# A nanobody against a Gemmataceae pentapeptide repeat protein

The binder covers a run of loops near the N terminus of the target, a pentapeptide repeat-containing protein from Gemmataceae. This surface mixes exposed backbone and charged side chains with a tryptophan and several aliphatic residues.

Target sequence: MEPQNPRLDWRGTDLRGVNLQGVNLESADLRGADLRGVNMSRVNLRYADLRGASIQQANFQNANLYGAKMQGVEAQMTDFRGTDLRQANLAGAYLDGAMMSGPDIAKLLFQEAVRGNEVKEPSAPEYTKAREIER

Starting nanobody: QVQLVESGGGLVQAGGSLRLSCAASGSTSNIYEVGWYRQAPGKQRELVATIIDDDVILYADSVKGRFTISRDNAKNTVYLQMNSLKPEDTAVYYCRHYRRVGDDYEIYWGQGTQVTVSS

Folding the sequences together gives this model.
Amino acid sequence: MEPQNPRLDWRGTDLRGVNLQGVNLESADLRGADLRGVNMSRVNLRYADLRGASIQQANFQNANLYGAKMQGVEAQMTDFRGTDLRQANLAGAYLDGAMMSGPDIAKLLFQEAVRGNEVKEPSAPEYTKAREIER
Amino acid sequence: QVQLVESGGGLVQAGGSLRLSCAASGSTSNIYEVGWYRQAPGKQRELVATIIDDDVILYADSVKGRFTISRDNAKNTVYLQMNSLKPEDTAVYYCRHYRRVGDDYEIYWGQGTQVTVSS
């Protein structure tokens, strides 16, 4: 049974500037957290709750997001290459400029079609330049 | 059933040091996470430093090399040594204990201690 009680509560927490590479955050509650630009590579976020989180430009390479709740995440320009997104719920996510491999995109669209949720298609990363962050 | 008492805050000039303490009383077994968080007016609460599962220690990059979290289990006390303080460190600092009780978790916050760093 998947846990309904989060193990670590970081709701609404500003985590920018925290290196979370490889950290075990399974089942963490990250609703509304600010993770923009954070290094999340190889993080374990299985069954984590990321609804409404800000993850723009975060690095999720090779992260585990299996079964994560990601509805409405702000994921513009996020790097999802090598990320396990099986069973993740990305309904309403903003994925413009996100980096994903073609197989990952196809798997995501299939999962959302089976669940009947709308997912905005991300830009293809090979030929789309990421927008420069204005300072 | 856990009470947290924070101390050590105050007014300090930039470049100075403070040591925050967070003494825990009551049911202090099975602590999963002990940490320090801070919140400045009009800002989101942010993680400063935390110890997860007595194993993983995380710091915000803005405090790395200047702040050190430590724990004295015999005294049930968590510390934050803050060196080379800057005006942007001004905030209310909260300690937190995340305690596992069976299949549930209990979250305890201190009432906060003000740290003010003048330039």

Numbering is sequential along each chain. The binder's framework lies against the target from Trp10 to Val18, while CDR1 and CDR3 meet target Pro6 to Asp9. All structures and binding outcomes here are computed, not measured. Each round mutates the parent sequence, meaning the best design so far, and is compared with it.

## Round 1: V34M/Y98R

The interface after V34M/Y98R is predicted to be far less stable, and no reliable pose emerges. In CDR1, Val34 has no steady target contact. In CDR3, Tyr98 hydrogen-bonds to the backbone of target Pro6 and Arg7 and packs against Arg7 and Leu8. Trading that ring for a positive charge beside an arginine is the likelier problem.

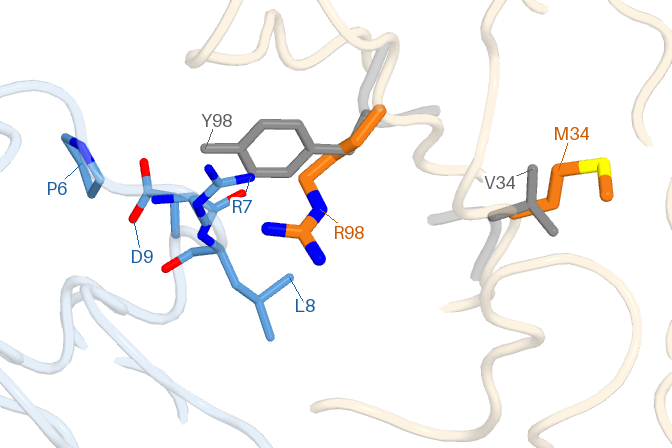
Y98R/V34M overlaid on the parent pose near target Pro6 to Asp9, with old side chains gray, new ones orange and target residues blue. In every panel, a dashed line is a polar contact in that particular model; the text goes by what most predictions agree on, which may be fewer bonds.

## Round 2: Y98V/D103R

Carrying Y98V/D103R, the binder is expected to greatly underperform the parent sequence. The model cannot place it confidently. Valine has neither the reach nor the hydroxyl of Tyr98, which may matter more than reversing the charge of CDR3 Asp103, a residue that only grazes target Asn5.

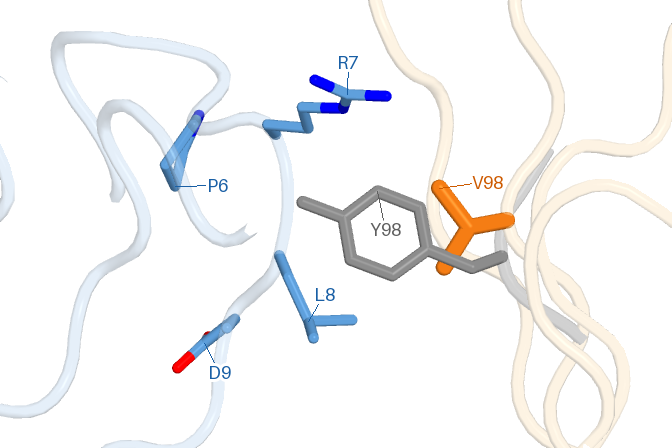
Y98V beside target Pro6 to Asp9.

## Round 3: I107K

Predicted affinity following I107K turns out much higher. Ile107 in CDR3 simply packs against target Asp9, whereas lysine keeps that packing and adds a salt bridge. The charge pairing appears to outweigh the nearby positive charge of target Arg11. I107K joins the parent sequence.

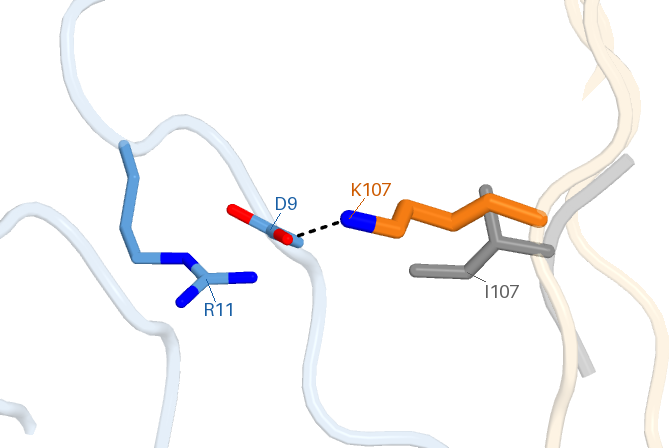
I107K with target Asp9 and Arg11.

## Round 4: E33P/Y98R

As for E33P/Y98R, the modelled binder ends up binding far worse, with no dependable pose. The parent's Glu33 in CDR1 rests on target Leu8, and Tyr98 covers target Pro6 to Asp9. Proline may distort CDR1, but this is also another steep drop involving Arg98.

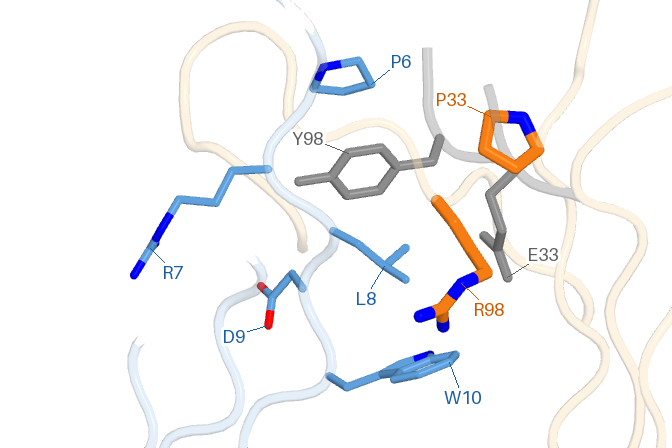
Y98R/E33P overlaid on the parent pose near target Pro6 to Trp10.

## Round 5: Y32F/D103G

Y32F/D103G is a predicted loss for binding. Without its hydroxyl, the CDR1 ring at 32 shifts from target Pro6 to Arg7 and Leu8. Asp103 has no steady contact in this parent, and glycine merely brushes target Gln4. These contacts do not clearly explain the decline.

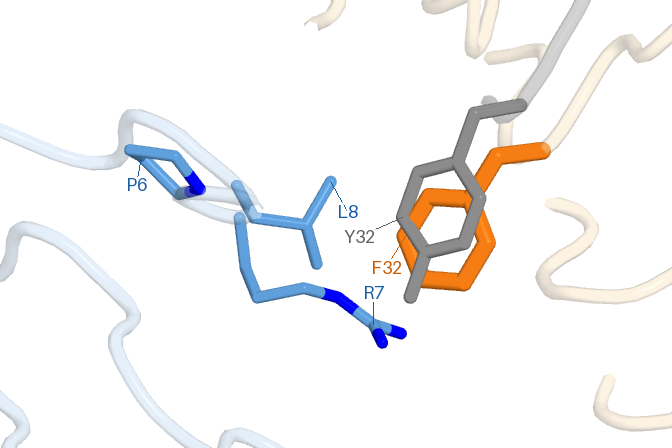
Y32F with target Pro6, Arg7 and Leu8.

## Round 6: Y98Q/Y105L

Applied to this binder, Y98Q/Y105L is predicted to be beneficial. Both CDR3 tyrosines give up hydrogen bonds to the target's Arg7 backbone. Gln98 instead packs on target Asp9 and bonds to its backbone, while position 105 moves from target Pro6 and Arg7 to cover Arg7, Leu8 and Asp9.

Binder Tyr32 also leaves Pro6, bonding to Arg7 and packing on Leu8, and binder Asp103 gains a backbone hydrogen bond to target Asn5. The smaller side chains may let the loops settle more snugly. Both mutations are carried forward.

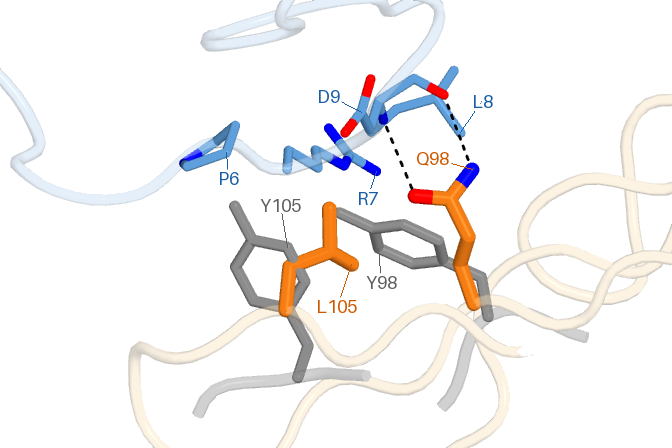
Y98Q/Y105L with target Pro6 to Asp9.

## Round 7: D103L/D104T

After D103L/D104T, the modelled interface is less stable. Asp103 loses its backbone bond to target Asn5, Asp104 loses its light touch there, and neither replacement makes steady contact. Removing both aspartates may change the shape of the CDR3 tip.

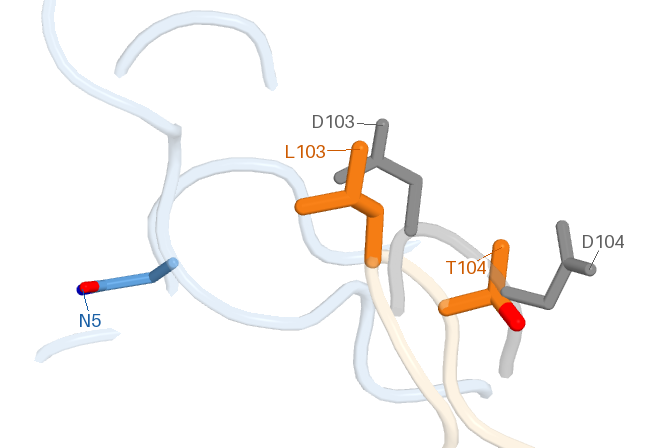
D103L/D104T near target Asn5.

## Round 8: D103H/L105H

With D103H/L105H, the binder falls far short of the parent sequence in predicted binding. His103 loses the bond to target Asn5 and only skims Gln4. His105 packs on target Pro6, abandoning the Arg7 to Asp9 stretch that leucine covers. Either loss could contribute.

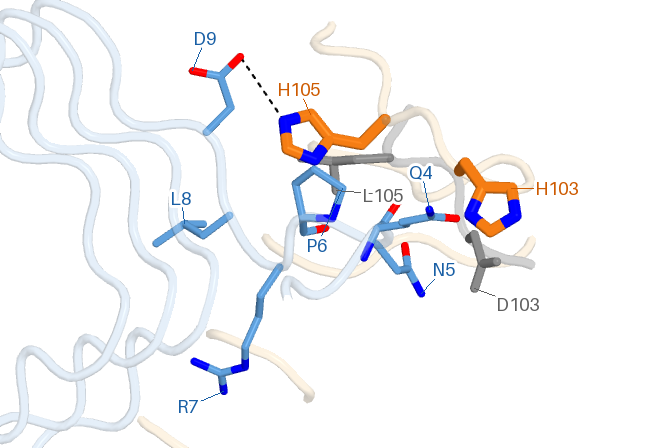
L105H/D103H with target Gln4 to Asp9.

## Round 9: R100G/E106K

Computed affinity after R100G/E106K is lower. Arg100 in CDR3 packs on target Arg7 and bonds to its backbone, and glycine does neither. Position 106 makes no steady contact in either form. Binder Leu105 also slips off target Leu8 and Asp9, suggesting a looser loop, although framework Gln44 gains packing on target Thr13.

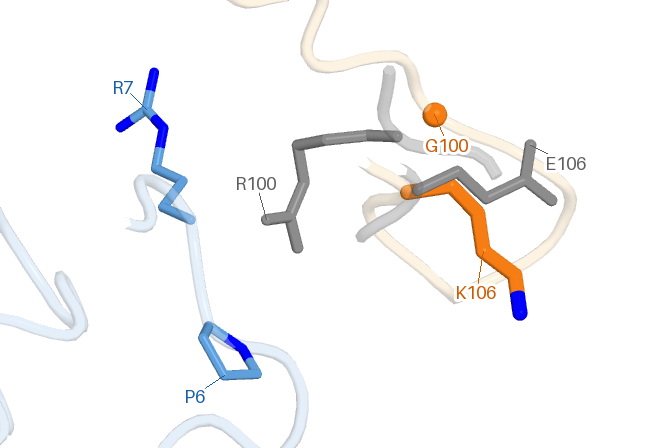
R100G/E106K near target Pro6 and Arg7.

## Round 10: R100I/K107R

Given R100I/K107R, the binder is expected to bind about as well as before. Arg107 reproduces the lysine's salt bridge to target Asp9. Ile100 only grazes target Arg7, and binder Tyr32 loses its contacts with Arg7 and Leu8. The contacts leave unclear why these losses are tolerated. The parent sequence stays.

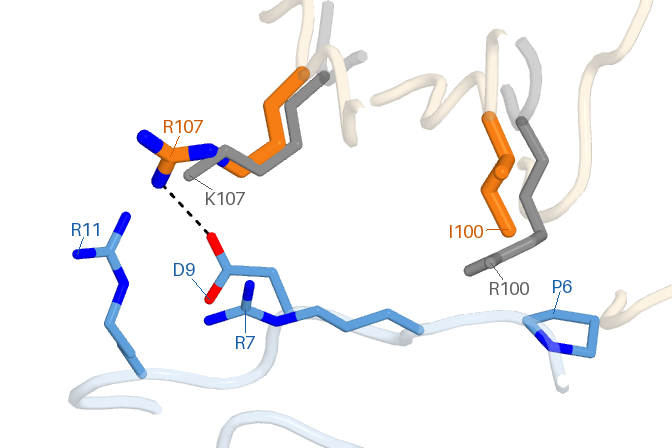
K107R/R100I with target Pro6, Arg7, Asp9 and Arg11.

## Round 11: Y59I/D103H

Y59I/D103H comes out neutral for predicted binding and is not kept. Position 59 in CDR2 stays marginal near target Gly17, and His103 again loses the Asn5 bond. Binder Tyr32 trades its Arg7 bond for packing on target Pro6, Leu105 leaves Leu8 and Asp9, and Leu58 gains target Leu20. Since His103 is tolerated here, His105 becomes the stronger suspect in round 8.

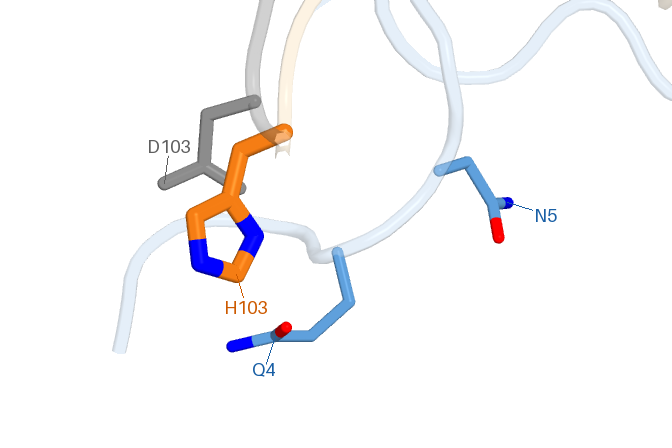
D103H with target Gln4 and Asn5.

## Round 12: I52G/Q98S

I52G/Q98S is predicted to be highly detrimental, leaving no trustworthy pose. Glycine removes the CDR2 side chain that packs on target Trp10, and serine is probably too short to reproduce Gln98's bond to the Asp9 backbone. The effects cannot be separated.

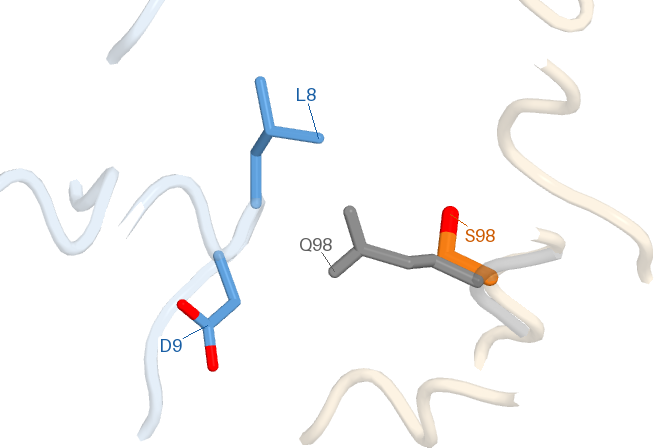
Q98S overlaid on the parent pose near target Leu8 and Asp9.

## Round 13: E33M/R96F

The interface with E33M/R96F is far less stable in the prediction, and its pose is uncertain. Methionine could plausibly pack on target Leu8 as Glu33 does. Phenylalanine, however, cannot replace the hydrogen bond from CDR3 Arg96 to the target's Asp9 backbone, making it the likelier cause.

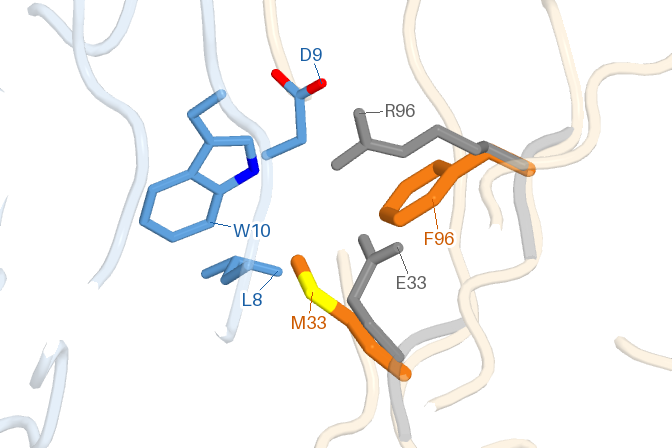
E33M/R96F overlaid on the parent pose near target Leu8, Asp9 and Trp10.

## Round 14: V34M/R100L

The V34M/R100L variant is predicted to outperform the parent sequence. Met34, like valine, makes no steady contact. Leu100 gives up the backbone bond to target Arg7 but keeps the packing, without putting a positive charge beside it. Binder Arg96 gains a salt bridge to target Asp9, while Tyr32 loses its Arg7 bond and Leu8 packing.

Fuller packing than glycine or isoleucine gives at 100 may help, though Met34 could act indirectly. Both mutations are carried forward.

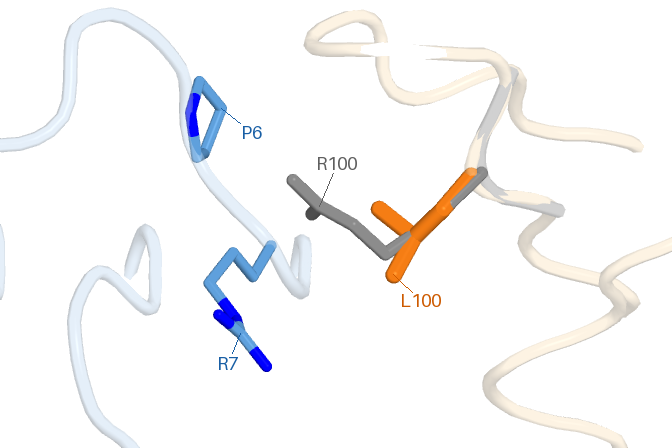
R100L with target Pro6 and Arg7.

## Round 15: L58E/Y59W

Expected affinity following L58E/Y59W is much lower, and the model finds no convincing pose. In CDR2, Leu58 lightly touches a mostly hydrophobic patch that includes target Trp10, Val18, Leu20 and Val23, and Tyr59 skirts Gly17 and Val18. A charge may suit this patch poorly, or tryptophan may crowd it.

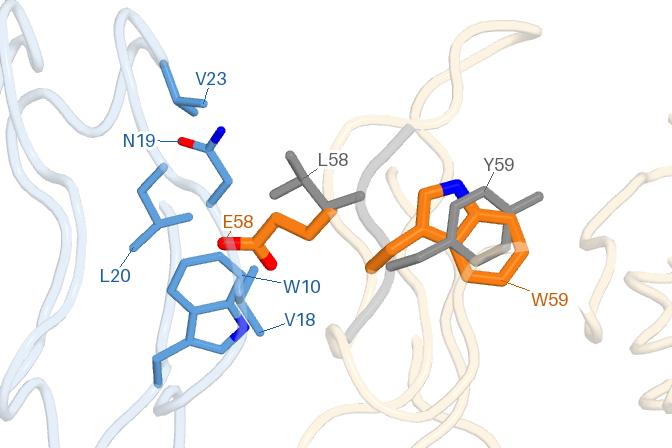
L58E/Y59W overlaid on the parent pose near target Trp10, Val18, Asn19, Leu20 and Val23.

## Round 16: L58M/Q98L

With L58M/Q98L, the binder ends up far worse in computed binding and lacks a reliable pose. Methionine preserves the hydrophobic character of position 58. Leucine at 98 cannot make glutamine's hydrogen bond to the target's Asp9 backbone, which seems the more serious change.

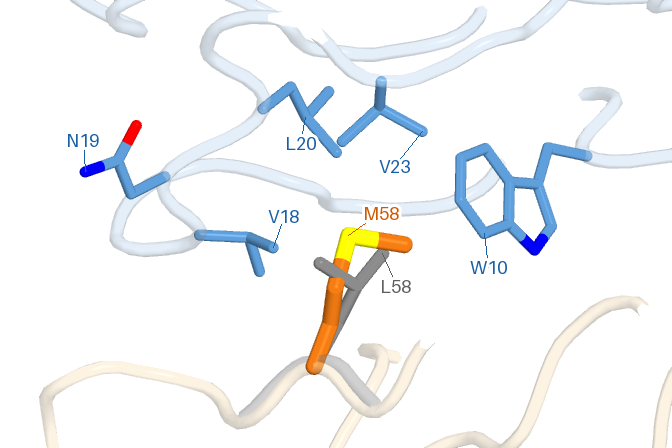
L58M overlaid on the parent pose near target Trp10, Val18, Asn19, Leu20 and Val23.

## Round 17: D103G/K107R

D103G/K107R is a large predicted loss. Gly103 keeps the backbone bond to target Asn5, and Arg107 keeps the salt bridge to target Asp9. Binder Arg96, however, loses its own bridge to Asp9, while Leu58 gains packing on target Trp10. The lost bridge may contribute, but it hardly explains so large a drop.

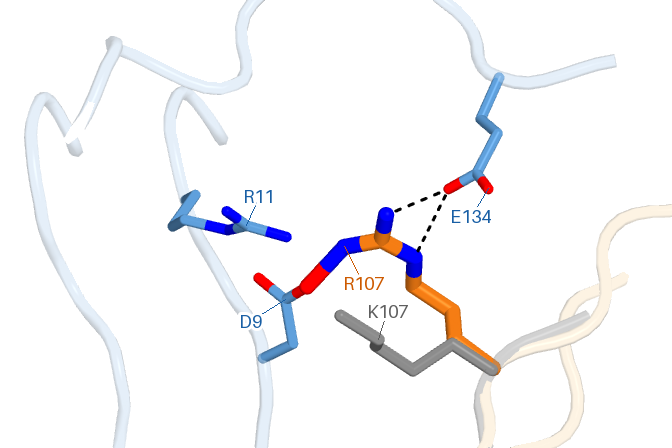
K107R with target Asp9, Arg11 and Glu134, the parent binder overlaid on the new pose.

## What the target asks of a binder

The best design comes from round 14 and carries V34M/Y98Q/R100L/Y105L/I107K. It is predicted to bind far better than the starting nanobody, with a confidently modelled interface.

Final nanobody: QVQLVESGGGLVQAGGSLRLSCAASGSTSNIYEMGWYRQAPGKQRELVATIIDDDVILYADSVKGRFTISRDNAKNTVYLQMNSLKPEDTAVYYCRHQRLVGDDLEKYWGQGTQVTVSS

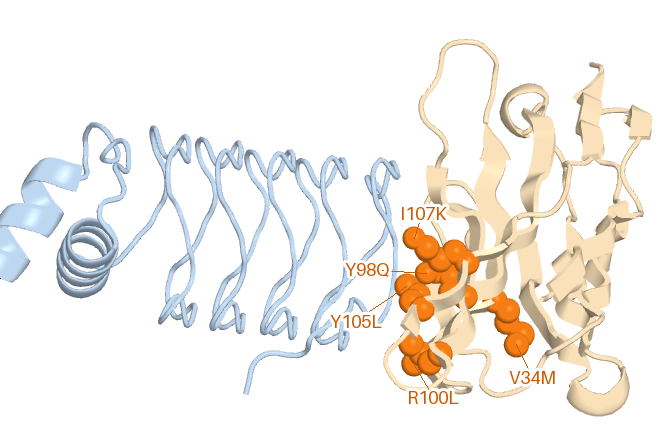
The final complex, with the target pale blue, the binder pale orange and side chains that differ from the start as orange spheres.

The predictions favor a binder that surrounds target Asp9 with polar partners. Lys107 forms a salt bridge to it, and I107K is the only mutation whose benefit is isolated. Arg96 pairs with its charge and bonds to its backbone, as Gln98 also does through its amide. Alongside, the models favor leucines at 100 and 105, packing on target Arg7 and on Pro6 to Asp9 respectively, with Tyr32 and Glu33 resting on Arg7 and Leu8.

The rest of the modelled interface depends on binder Tyr37 and Ile52 against target Trp10, Leu47 against Leu15 and Val18, and backbone pairing from Arg45 and Leu47 to Asp14 and from Asp61 to Gly17. Of these binder residues, only Ile52 is varied here.

The predictions argue against arginine, valine, serine or leucine at 98, where a neutral hydrogen-bond donor with enough reach appears to fit best. They also caution against phenylalanine at 96, glutamate at 58, histidine at 105, proline at 33, and glycine at 52, 100 or 103. Each of these is seen only alongside another mutation, so its individual cost remains an inference.